# Mutations in a nanobody directed at a Mur ligase central domain-containing protein

The nanobody covers one face of a helix in its target, a Mur ligase central domain-containing protein from Bacteroidota. This surface mixes aliphatic and aromatic side chains with polar and positively charged ones. All structures described here, and all gains, losses and neutral effects, are computational estimates rather than measurements.

Target sequence: MDKSKTVILGSGVSGIGAVKLAQKKGLDIFLSDSKNIKSETKKLLSKLEVKYEESGHTENLIKDSNEIIISPGIDLRSLIKSKPSLKKKKIISEVEFASRYTNAFIIAVTGTNGKTTTSKLIYHILKNSGFNVGLAGNIGYSFSESIVENQFDYYVLEISSFQLGSYYKF

Starting nanobody sequence: QVQLQESGGGLVQPGGSLRLSCAASGSLSDEYILGWYRQPPGKQREWVATIIDGSITYYADSVKGRFAISRDNAKNTVYLQMNDLKPEDTAVYYCNAVNQYSNSWGQGTQVTVSS

Residues are numbered sequentially along each chain, not by an antibody scheme, and all mutations are in the binder. Initially, CDR2 lies over target T117, K120 and L121, all three CDRs meet target H124, and framework residues reach target I125 and N128.

## Round 1. Position 29

The mutation is S to T at position 29, where the CDR1 serine has no stable contact with the target. Predicted binding remains comparable, and the starting design is kept. T29 also makes no lasting contact, which probably explains the neutral result.

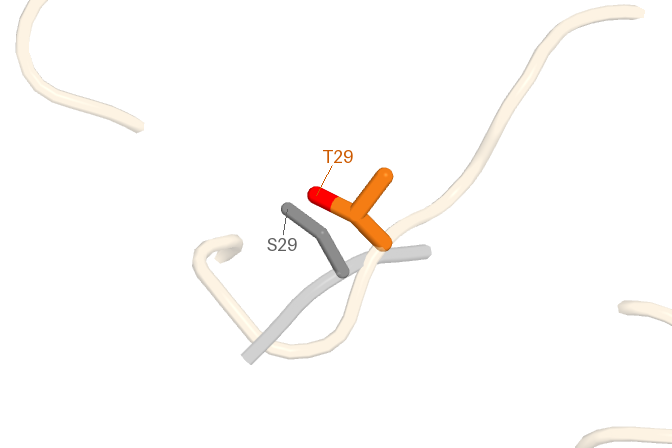
S to T at position 29, with no target residue near enough to draw; close-ups show old side chains in gray, new ones in orange and target residues in blue. Each close-up shows one of several predicted models, with close polar atoms joined by dashes; some don't hold up in repeat predictions, and the text doesn't count them.

## Round 2. Positions 52 and 100

Two changes are made: I to V at position 52 and Q to L at position 100. In CDR2, I52 rests against target T117, K120 and L121, while Q100 in CDR3 grazes target Y123 and Y141. The predicted outcome is an improvement, making this the best design so far.

V52 keeps T117 and K120 but releases L121, which binder W47 now contacts. L100 settles against target Y141. Better nonpolar packing at either site could account for the gain.

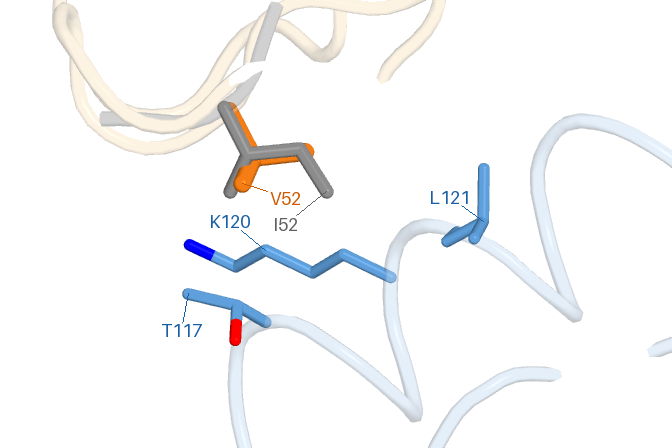
I to V at position 52, beside target T117, K120 and L121.

## Round 3. Positions 34 and 53

This variant combines L to V at position 34 with D to L at position 53. L34 in CDR1 only brushes target H124, and D53 in CDR2 forms a salt bridge with target K120. Evaluated against the target, it shows a large loss in predicted affinity and is discarded.

No reliable binding arrangement emerges. Leucine cannot pair with the lysine's charge, a plausible cause, although V34 may contribute.

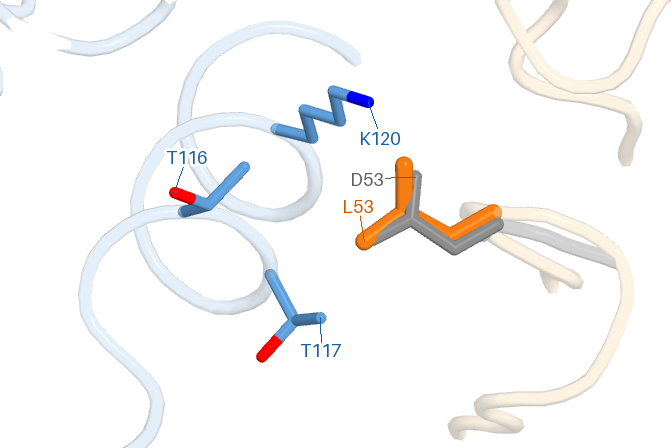
D to L at position 53, overlaid on the earlier pose near target T116, T117 and K120.

## Round 4. Position 58

The mutation is Y to F at position 58, whose CDR2 tyrosine hydrogen-bonds to target T117 and lies against L121. Modelled binding deteriorates, so tyrosine stays.

F58 touches both residues but lacks the hydroxyl for that bond. Binder D53 gains a hydrogen bond to T117, while binder W47 loses L121. The hydroxyl appears useful, perhaps for positioning CDR2 on the helix.

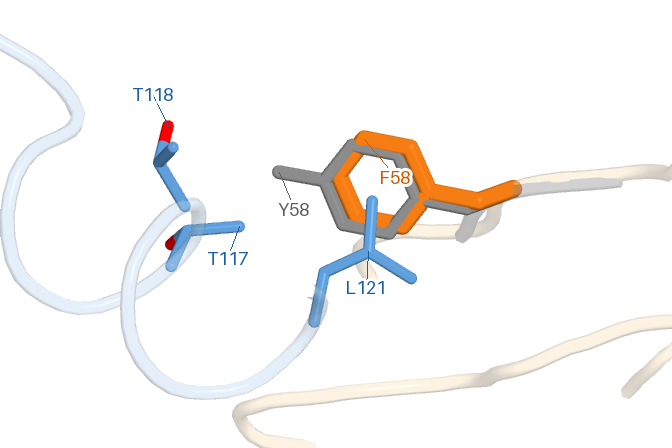
Y to F at position 58, beside target T117, T118 and L121.

## Round 5. Positions 33 and 58

The binder receives I to Y at position 33 and Y to T at position 58. I33 in CDR1 sits against target K120, Y123 and H124, and Y58 spans target T117 and L121. The computed outcome is a steep decline, and neither mutation is kept.

The binder cannot be placed with confidence. Tyrosine may crowd position 33, and threonine is probably too short to replace Y58.

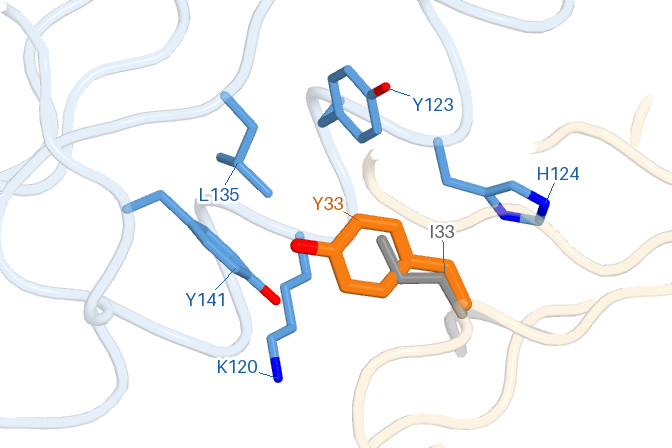
I to Y at position 33, overlaid on the earlier pose near target K120, Y123 and H124.

## Round 6. Positions 98 and 100

This CDR3 variant carries V to Y at position 98 and L to I at position 100. V98 contacts target Y123 and H124, and L100 contacts target Y141. Predicted affinity falls sharply, and the variant is dropped.

The modelled complex is too uncertain to assign contacts. An aromatic ring may be too bulky at 98, though the altered branching at 100 could also matter.

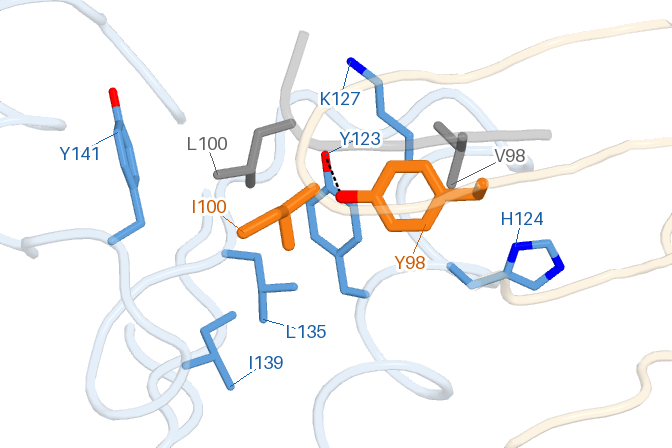
V to Y at position 98 and L to I at position 100, near target Y123, H124, K127 and Y141.

## Round 7. Positions 50 and 96

The mutations are T to H at position 50 and N to A at position 96. T50 in CDR2 touches target L121 and hydrogen-bonds to H124, while N96 in CDR3 hydrogen-bonds to target H124 and N128. Expected binding deteriorates greatly, and both are rejected.

No dependable pose is found. Replacing both hydrogen-bond partners of H124 may disrupt the polar center of the interface.

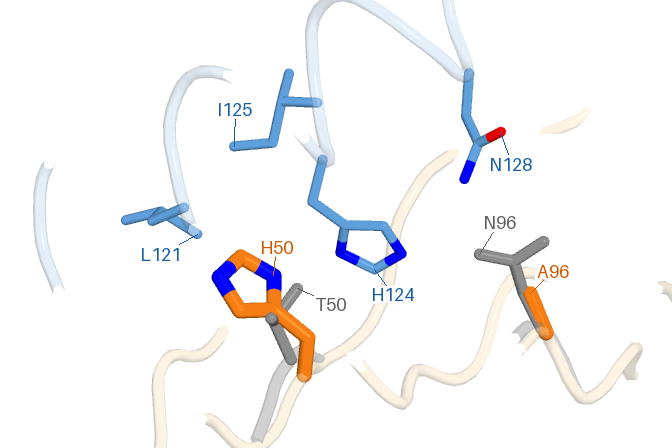
T to H at position 50 and N to A at position 96, overlaid on the earlier pose near target L121, H124, I125 and N128.

## Round 8. Positions 33 and 58

The changes are I to H at position 33 and Y to K at position 58. I33 lies on target K120, Y123 and H124, and Y58 on target T117 and L121. The outcome is a large predicted decline, leaving the best design so far unchanged.

The binder's placement is unresolved. Histidine may fit poorly where isoleucine packed, and lysine adds positive charge beside a helix that already bears lysines. Their effects cannot be separated.

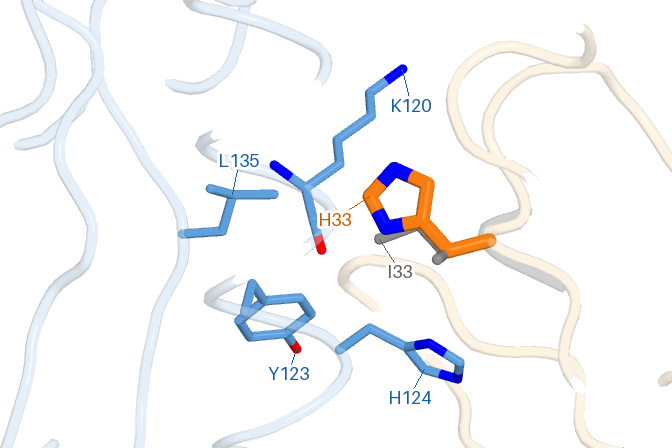
I to H at position 33, overlaid on the earlier pose near target K120, Y123 and H124.

## Round 9. Position 50

This variant carries only T to H at position 50, replacing the threonine that contacts target L121 and hydrogen-bonds to H124. It shows a large loss in computed affinity and is set aside.

Again no trustworthy complex results, so H50 suffices for a loss like that of round 7, and the effect of A96 remains unknown. The site probably has room for a small hydroxyl-bearing residue but not an imidazole ring.

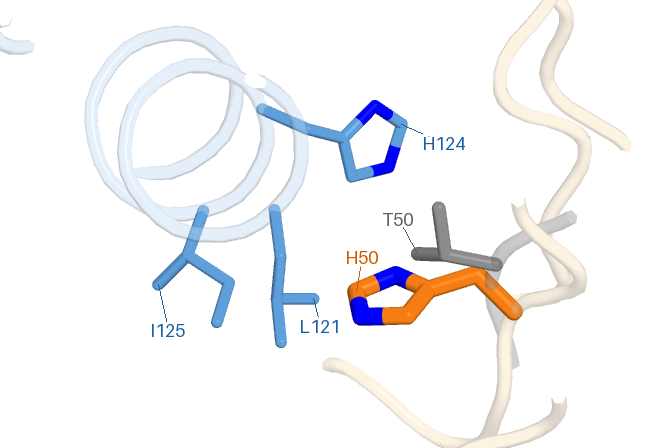
T to H at position 50, beside target L121, H124 and I125.

## Round 10. Positions 58 and 99

Y to F at position 58 is paired with N to S at position 99. Y58 engages target T117 and L121, while N99 in CDR3 skims target Y123. Predicted binding deteriorates severely, and the pair is not retained.

The model yields no convincing pose. The loss exceeds that of F58 alone, suggesting that N99 matters, although its marginal contact does not explain why.

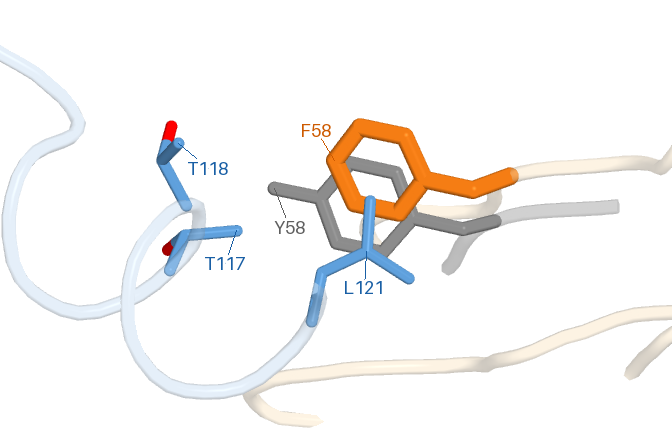
Y to F at position 58, with target T117, T118 and L121.

## Round 11. Positions 56 and 100

The binder receives I to T at position 56 and L to R at position 100. I56 in CDR2 touches target T117, and L100 touches target Y141. The modelled outcome is an improvement, and this becomes the best design so far.

Both new residues keep the same partners, so the contacts do not explain the gain. Polar side chains may suit these peripheral sites, and arginine can interact favorably with aromatic rings, but neither mutation is tested alone.

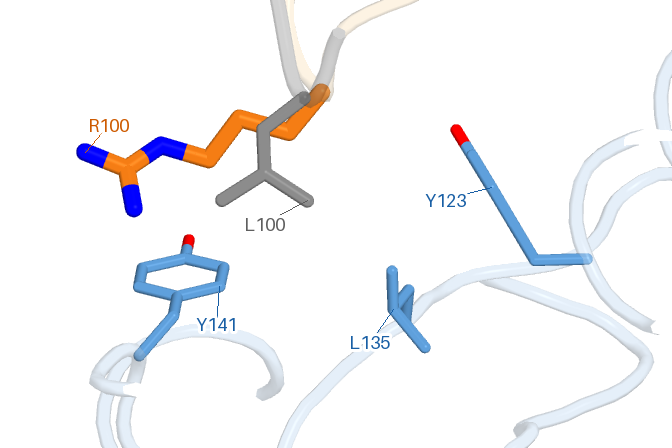
L to R at position 100, near target Y123, L135 and Y141.

## Round 12. Position 98

This variant has V to L at position 98, where valine rests on target Y123 and H124. It gains predicted affinity and is carried forward.

L98 retains both contacts and reaches target K127, while binder Y37 picks up packing against H124. The longer side chain probably fills space beside the lysine's aliphatic stem.

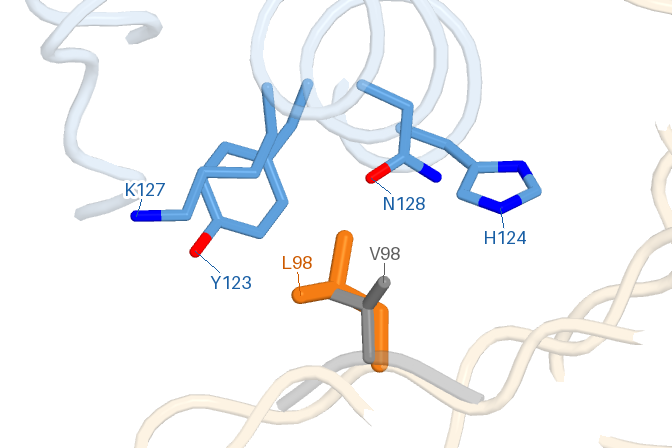
V to L at position 98, beside target Y123, H124, K127 and N128.

## Round 13. Positions 58 and 98

The mutations are Y to W at position 58 and L to I at position 98. Y58 contacts target T117 and L121, and L98 spans target Y123, H124 and K127. Computed binding deteriorates greatly, and neither is adopted.

New contacts cannot be read reliably. Tryptophan may be too large and lacks the hydroxyl that bonds to T117, while isoleucine may miss K127.

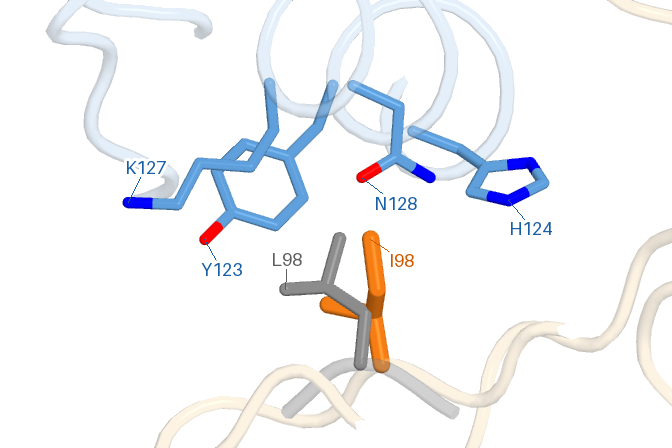
L to I at position 98, beside target Y123, H124, K127 and N128.

## Round 14. Positions 52 and 100

The changes are V to I at position 52 and R to W at position 100. V52 touches target T117 and K120, and R100 touches target Y141. The predicted outcome is a decline, so V52 and R100 remain.

I52 regains target L121, and W100 spreads across target L135, I139 and Y141. These added contacts do not account for the loss, which might reflect crowding at 52 or removal of the charge at 100.

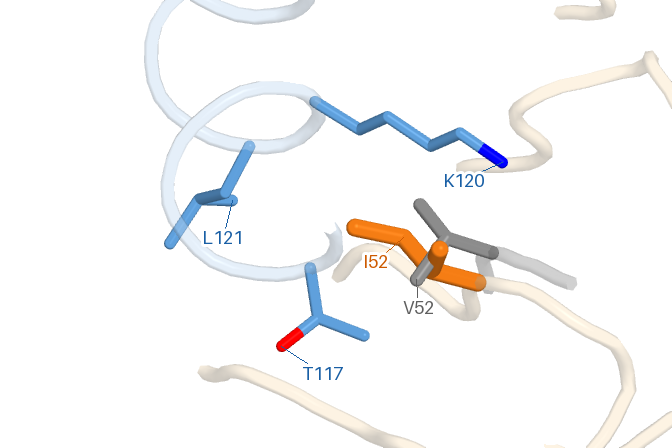
V to I at position 52, beside target T117, K120 and L121.

## Round 15. Positions 56 and 58

This variant combines T to S at position 56 with Y to V at position 58. Both old residues touch target T117, and Y58 also hydrogen-bonds to it and contacts L121. The variant loses predicted affinity and is not kept.

S56 touches and hydrogen-bonds to T117, whereas V58 reaches only L121. The new bond may not compensate for losing the tyrosine and the methyl group of T56.

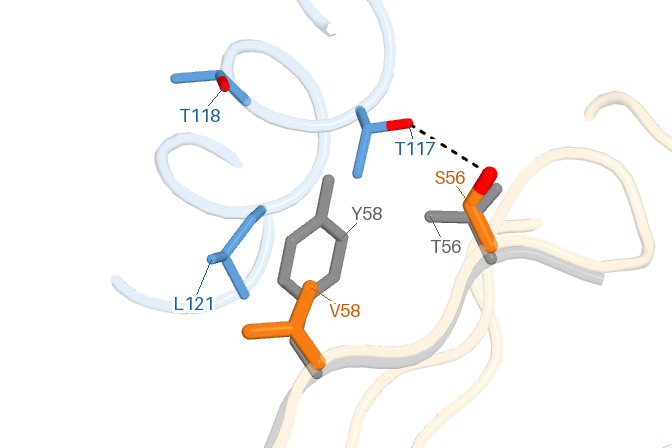
Y to V at position 58 and T to S at position 56, near target T117, T118 and L121.

## The resulting design

The best design overall is that of round 12, carrying V52, T56, L98 and R100. Its predicted binding is far better than that of the starting nanobody, and its interface is modelled with moderate confidence.

Final sequence: QVQLQESGGGLVQPGGSLRLSCAASGSLSDEYILGWYRQPPGKQREWVATIVDGSTTYYADSVKGRFAISRDNAKNTVYLQMNDLKPEDTAVYYCNALNRYSNSWGQGTQVTVSS

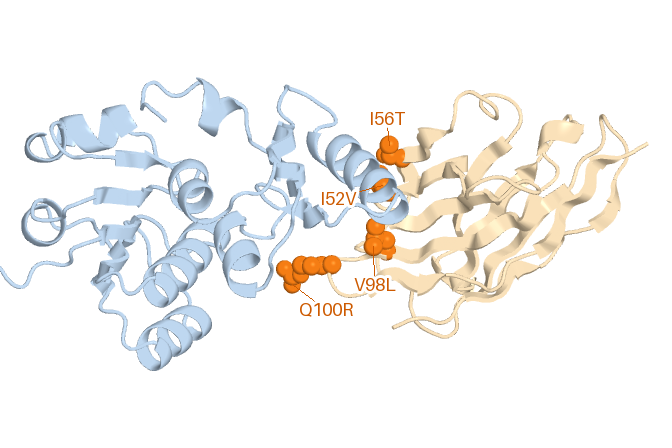
The whole final complex, with the target pale blue, the binder pale orange and side chains that differ from the start as orange spheres.

## What the predictions favor

The predictions favor a polar center surrounded by closely fitted packing. Binder T50 and N96 hydrogen-bond to target H124, and binder N96 and N103 to target N128. Framework aromatics Y37, W47 and W105, never varied, lie against the same helix. Medium-sized aliphatic residues, I33 and L98, cover target Y123 and H124, with leucine preferred to valine at 98.

Near the start of the helix, the favored binder offers the acidic D53 to target K120, and the ring and hydroxyl of Y58 to target L121 and T117. Compact V52 and T56, and R100 against target Y141, are supported only through paired mutations.

The predictions argue directly against histidine at 50 and phenylalanine at 58. Paired mutations also caution against rings at 33 or 98, other replacements of Y58, and loss of D53 or N99. Enlarging side chains merely to touch more of this surface does not reliably improve predicted binding.